# Nanobody mutants against a DUF3783 domain-containing protein

The target was a DUF3783 domain-containing protein from Bacillota, possibly a single domain of it.

Target sequence: MNAKLIIYRKEKIQNYESLKQLCLLMNIEIILLNEQMTQNKVKDILNKKIKKTKKNNLEAAVVVFSNVASLQMDQILSKLKNNSTLCLKAVVTATNYNWTFEKLVLHLLEEYQKNK

Starting nanobody, numbered sequentially: QVQLQESGGGLVQAGGSLRLSCAASGSTSSINAMGWYRQAPGKEREFVAGILRSGSTNYADSVKGRFTISRDNAKNTVYLQMNSLKPEDTAVYYCAVSNQNAGPDILQYPGLYDYWGQGTQVTVSS

In silico complex, binder last:
Amino acid sequence: MNAKLIIYRKEKIQNYESLKQLCLLMNIEIILLNEQMTQNKVKDILNKKIKKTKKNNLEAAVVVFSNVASLQMDQILSKLKNNSTLCLKAVVTATNYNWTFEKLVLHLLEEYQKNK
Amino acid sequence: QVQLQESGGGLVQAGGSLRLSCAASGSTSSINAMGWYRQAPGKEREFVAGILRSGSTNYADSVKGRFTISRDNAKNTVYLQMNSLKPEDTAVYYCAVSNQNAGPDILQYPGLYDYWGQGTQVTVSS
């Protein structure tokens, strides 16, 4: 499977254009999600089987890594440092692969809330 | 800026225990992730364990069940309790911290971490 990033709310990621260029150089595909796609399963998003779903505005930028090599992760995470708005990061796992994107984000938000 | 100071390393016989500590100082209010990495001679630095401010953890398979990571959020200090030590655990152990917000599955990636300690030597004799 090819390396991919799922990105929700790219407009809240300060270094998005730099990240986009880095991903192009590294052959990492970016899949952009909007507020009408959040109830798709992660697996369906990764397979480009995305359907329009009920509009739901989630309160964070989100970057989800799929099949990204460790050295590539290091470079991408460096681009995401010091973002002025909340940017949640996750890796696709066997468990969350079958979740909706919304469920994944809600789990990340729960972690963030506990950290406050 | 954040400064990190590891302590607790040393020489121990196989089967023994050590406890590493790492105190963070400076601009510490936003530290979310804290972790331990190690590097043996001639090998790449590898993840050992990580912990979020919430208490959620992640462990490398090689140490799971033997090592326990914990933190004291009030002291901005992370600990690594290392039990049932083996000669292959011999390495320089590095503390690392990050301000980034992530789930526990990303703790294993060194690019997450913004600040790194100088390291403390752990040597396990057979």

All structures and binding effects described here were computed, not measured.

## CDR3 along the target's helices and strand

Owing to Y109->K in the binder, the predicted complex weakened. The tyrosine had rested against target S70 and M73, whereas lysine reached only M73. A slender, charged chain probably covered this helix surface less well than a ring.

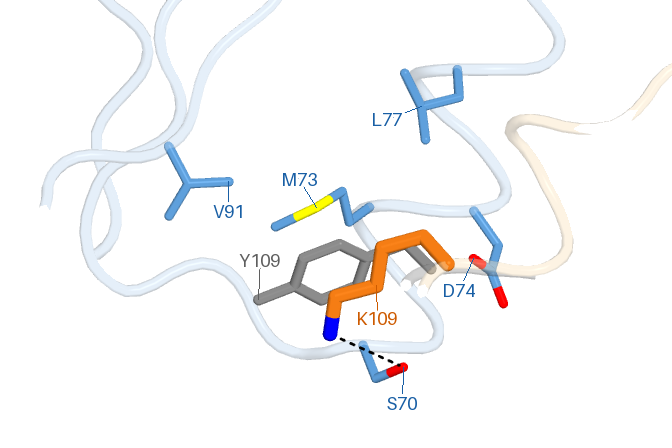
Y109->K beside target S70 and M73, with the old side chain gray, the new one orange and target residues blue. Dashes in these pictures mark polar contacts in a single prediction; the text counts only contacts that most of the models share.

After N101->Q, the binder was predicted to hold on about as tightly as the running best, still the starting design. Glutamine kept the contacts with target L86 and Y112 and the backbone pairing with target K89. An added backbone hydrogen bond to K89 brought no evident benefit, and the mutation was dropped.

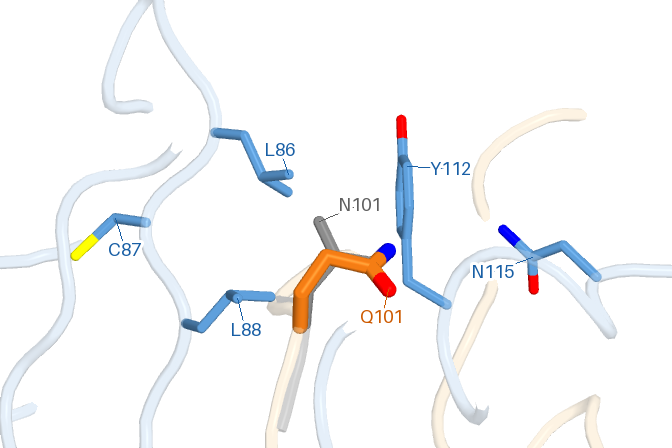
N101->Q with target L86, L88 and Y112.

The short version for Q100->E with L112->F was better predicted binding, and this mutant became the running best. Glutamate turned a hydrogen bond with target K89 into a salt bridge and bonded to the backbone of target N82 instead of L77. Binder residue 112 only grazed the target before and after, while the backbones of binder G111 and Y113 gained hydrogen bonds to target K81. Charge pairing was a plausible cause, although neither mutation was tested alone.

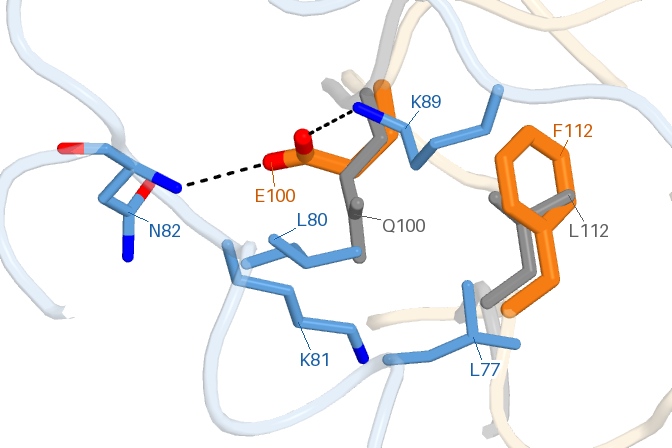
Q100->E and L112->F near target L77, K81, N82 and K89.

The mutant combining N101->Q and Y109->W was expected to bind far less avidly than the running best. Q101 lost the backbone pairing with target K89 and hydrogen-bonded to target N115, while the larger W109 additionally reached target V91. Because N101->Q had been neutral earlier, suspicion fell on tryptophan or on the combination.

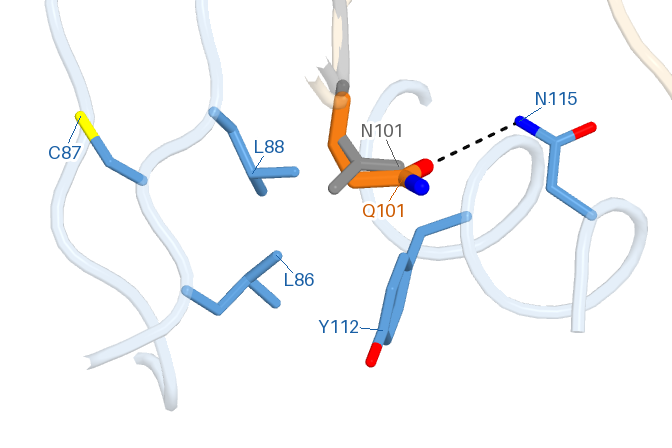
N101->Q among target L86, Y112 and N115.

## CDR2 at target E111

The predicted annotation for S54->N with S56->L was strongly affinity-reducing. Both binder serines had hydrogen-bonded to target E111, and neither replacement did, leaving leucine merely lying against the acid. Binder N101 also lost its backbone pairing with target K89. Small hydroxyl groups appeared to suit this carboxylate, though the two mutations could not be separated.

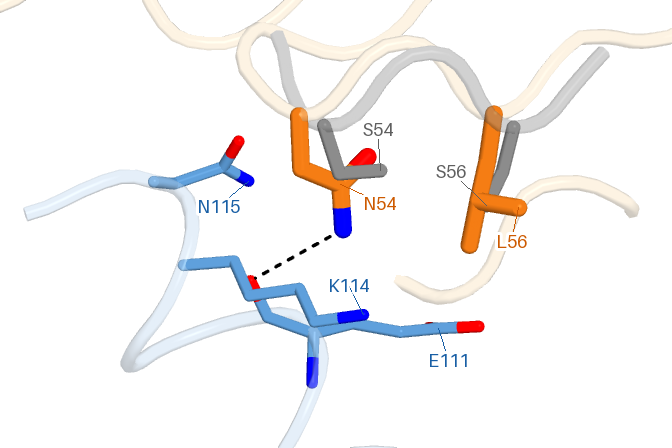
S54->N and S56->L facing target E111, K114 and N115.

## CDR3 around target K89

Given A102->V, the model expected greatly diminished binding. Valine touched target K89 as alanine had, but neighboring binder N101 lost a backbone hydrogen bond to that lysine. The branched side chain may have disturbed the loop's fit, a cost that new contacts from binder D105 and P110 did not offset.

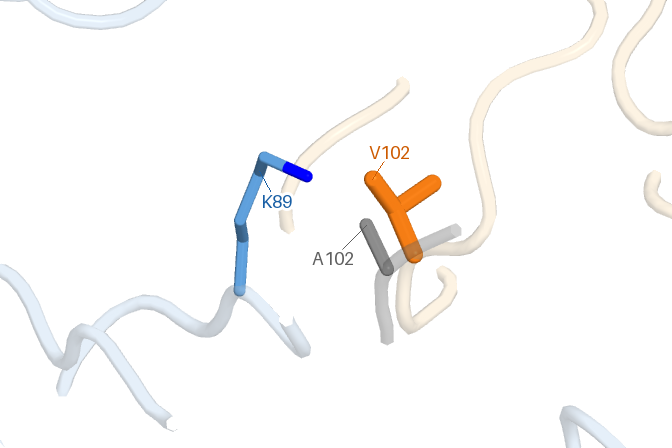
A102->V next to target K89.

Owing to I106->L with P110->S, the modelled complex weakened. Leucine traded target F65 for L77 while retaining K89, A90 and V91. Binder residue 110 scarcely met the target in either form. Altered side-chain shape or the loss of proline's rigidity could have been responsible, but the contacts did not settle this.

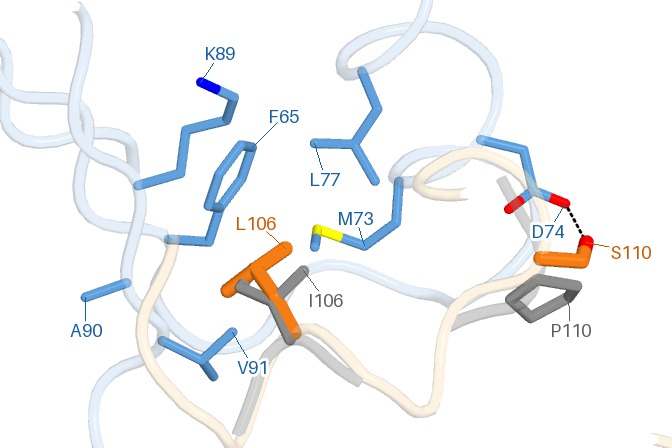
I106->L and P110->S near target F65, D74, L77 and V91.

After E100->F, the binder was predicted to grip the target much more loosely than the running best did. The ring lay against target K81 and K89 but could form neither the salt bridge to K89 nor the hydrogen bond to target N82. Backbone bonds from binder N101 and Y113 also disappeared, suggesting that this lysine-flanked site needed a polar partner.

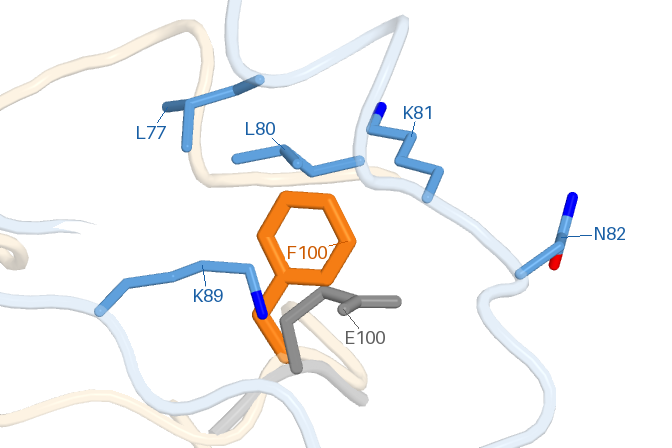
E100->F with target K81, N82 and K89.

For I106->V, the short version was better computed binding, and the mutation was carried forward. Valine gave up target F65 and V91, picked up L77, and kept K89 and A90. Leucine had also reached L77, so that contact alone was an unconvincing explanation. A smaller hydrophobic group may simply have let the loop settle more comfortably.

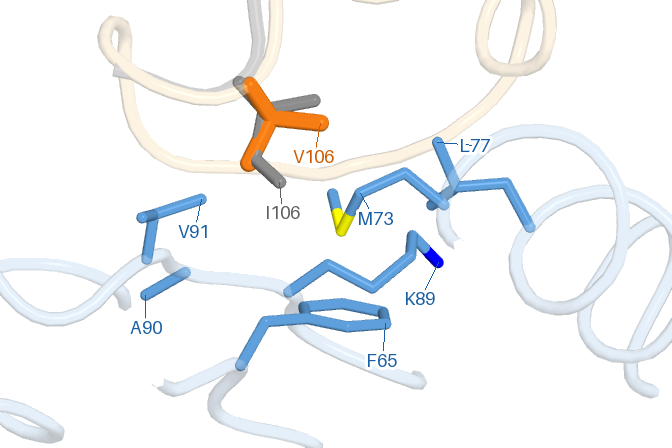
I106->V among target F65, L77, K89, A90 and V91.

The E100->W, A102->V mutant was expected to bind far less avidly than the running best. It yielded no reliable binding arrangement, so its contacts could not be read. Tryptophan removed the acid that had paired with target K89, and valine repeated a mutation already unfavorable alone.

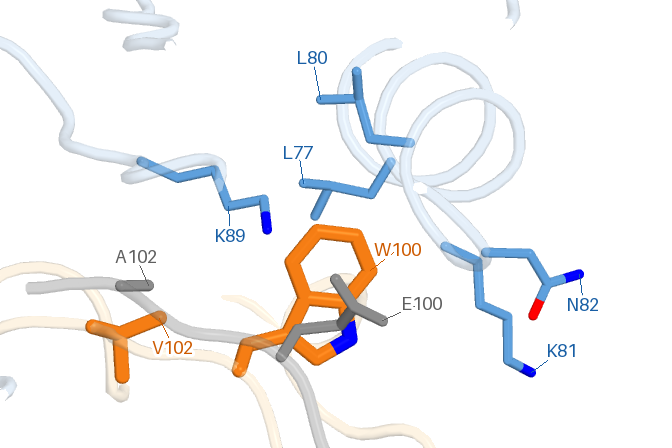
E100->W and A102->V at the site of target K81, N82 and K89.

A102->E with D105->H was annotated as sharply affinity-reducing in the prediction, which could not place the binder with confidence. Previously, binder A102 had touched target K89 and binder D105 had touched target T93. Glutamate, like valine, may have been too large for position 102 despite the nearby positive charge, but histidine's share was unknown.

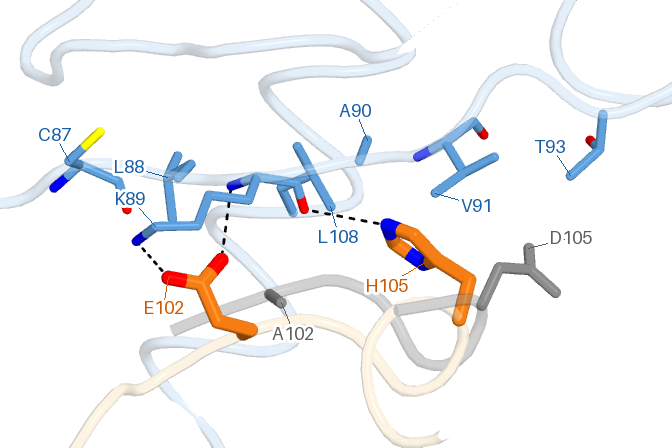
A102->E and D105->H near target K89, V91 and T93.

## CDR2 and the later part of CDR3

Given S56->N with Y113->P, the model expected much poorer binding and found no dependable docking position. Binder S56 had hydrogen-bonded to target E111, and the backbone of binder Y113 to target K81. Asparagine changed the reach of the polar group, and proline restricts backbone shape, so either could have disrupted an attachment.

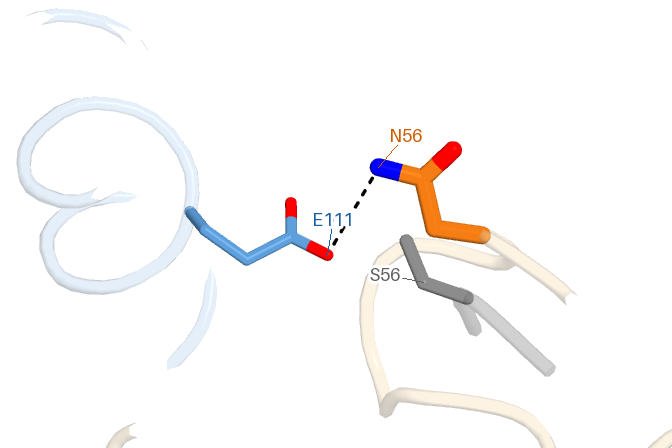
S56->N beside target E111.

With L52->I and Y109->V, the predicted complex weakened greatly, and the binder's placement was again uncertain. Binder L52 had only brushed target E111, whereas binder Y109 had covered target S70 and M73. Losing the ring was a plausible cause, consistent with the lysine mutant, but was not isolated here.

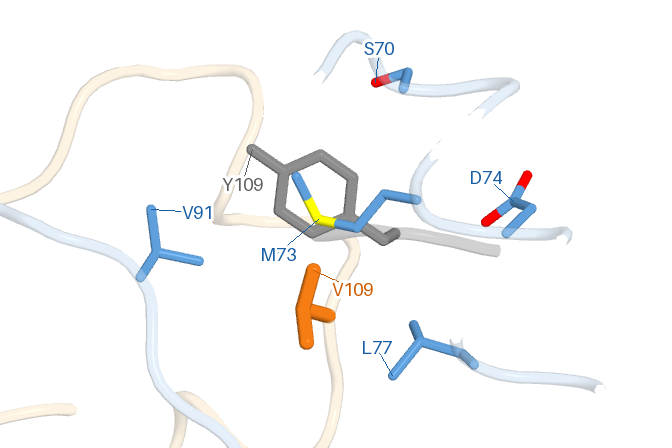
Y109->V by target S70, M73 and L77.

After G111->V, the binder's predicted hold was far looser than that of the running best. Valine added contacts with target D74, L77 and S78 and kept the backbone hydrogen bond to target K81, but lost the one to D74. Glycine probably allowed a close approach to the helix that a side chain obstructed.

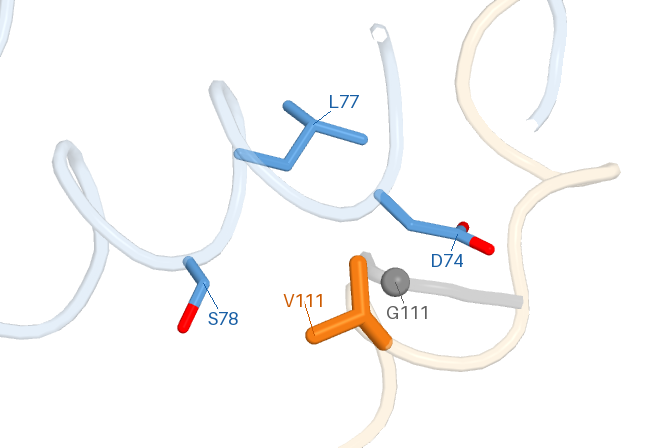
G111->V against target D74, L77 and S78.

## CDR3 side chains near target L88 and L77

N101->A, in short, was predicted to bind better, and this mutant became the running best. Alanine touched target L88 instead of L86, while keeping target Y112 and the backbone bonds to K89. Binder N32, R53 and S54 gained contacts with target Y112, K116 and E111, respectively. The small side chain may have let the neighboring loops draw closer.

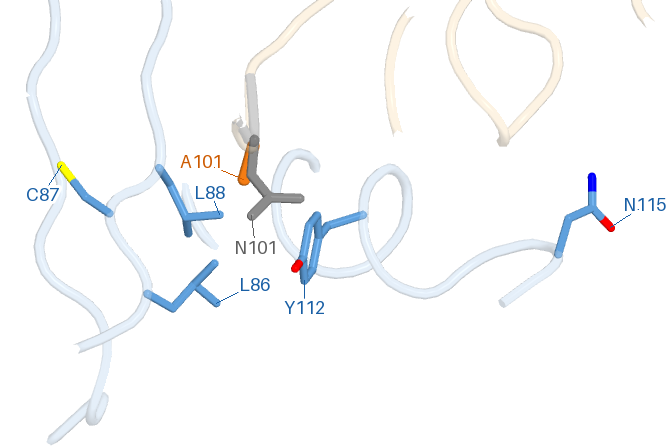
N101->A with target L86, L88 and Y112.

The A101->R mutant was expected to bind less avidly than the running best. Arginine shifted back from target L88 to L86, a backbone hydrogen bond to target K89 vanished, and the contacts just gained by binder N32, R53 and S54 were lost. This reversal supported a preference for a small residue here.

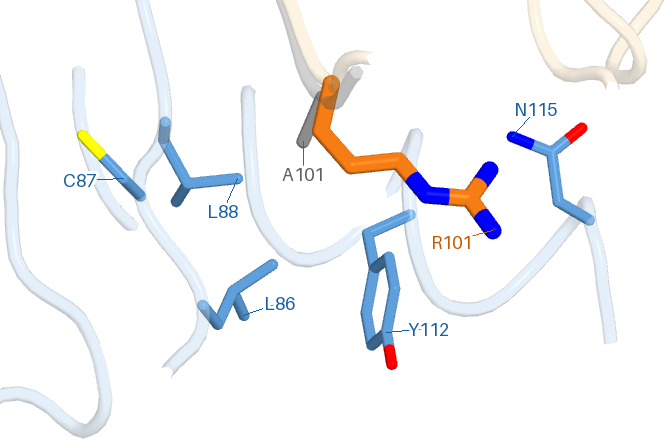
A101->R among target L86, L88 and Y112.

The predicted annotation for F112->I was affinity-neutral, so phenylalanine stayed. Isoleucine packed against target L77 and K89, which the ring had only skimmed, while binder A102 lost its contact with K89. The position appeared to tolerate either hydrophobic shape.

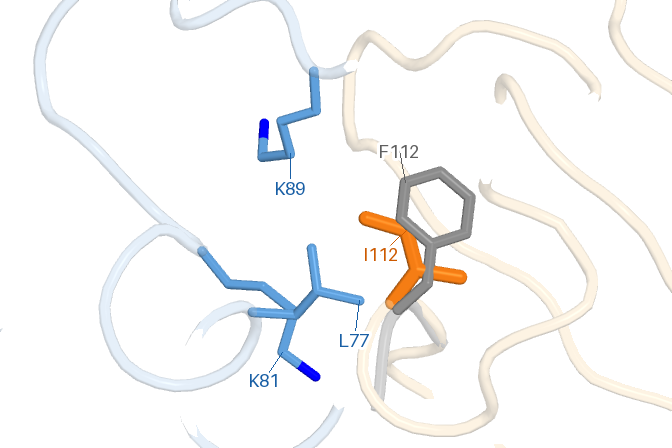
F112->I near target L77, K81 and K89.

## The interface as a whole

The best design carried Q100->E, N101->A, I106->V and L112->F. It was predicted to bind far better than the starting nanobody, with a confidently modelled interface.

Final sequence: QVQLQESGGGLVQAGGSLRLSCAASGSTSSINAMGWYRQAPGKEREFVAGILRSGSTNYADSVKGRFTISRDNAKNTVYLQMNSLKPEDTAVYYCAVSNEAAGPDVLQYPGFYDYWGQGTQVTVSS

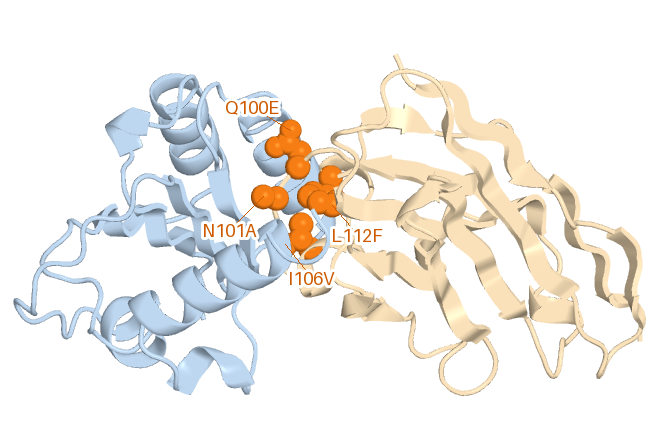
The whole final complex, with the target pale blue, the binder pale orange and the side chains that differ from the start as orange spheres.

The predictions favored a CDR3 anchored on target K89, through an acid at binder position 100 and backbone pairing at 101 and 103. They favored alanine at binder 101 and 102 and a compact hydrophobic valine at 106. Along the target's helix, they preferred binder Y109 over target S70 and M73, and binder G111 with its backbone bonded to target D74 and K81. Binder D114 supplied a salt bridge to K81 but was never varied. In CDR2, they favored keeping the serines at 54 and 56 for target E111, although these were changed only in double mutants.

The models disfavored aromatic residues at binder 100, arginine at 101, larger side chains at 102 or 111, and every mutant that replaced Y109. Added contacts did not generally make up for lost backbone hydrogen bonds or a lost charge pair.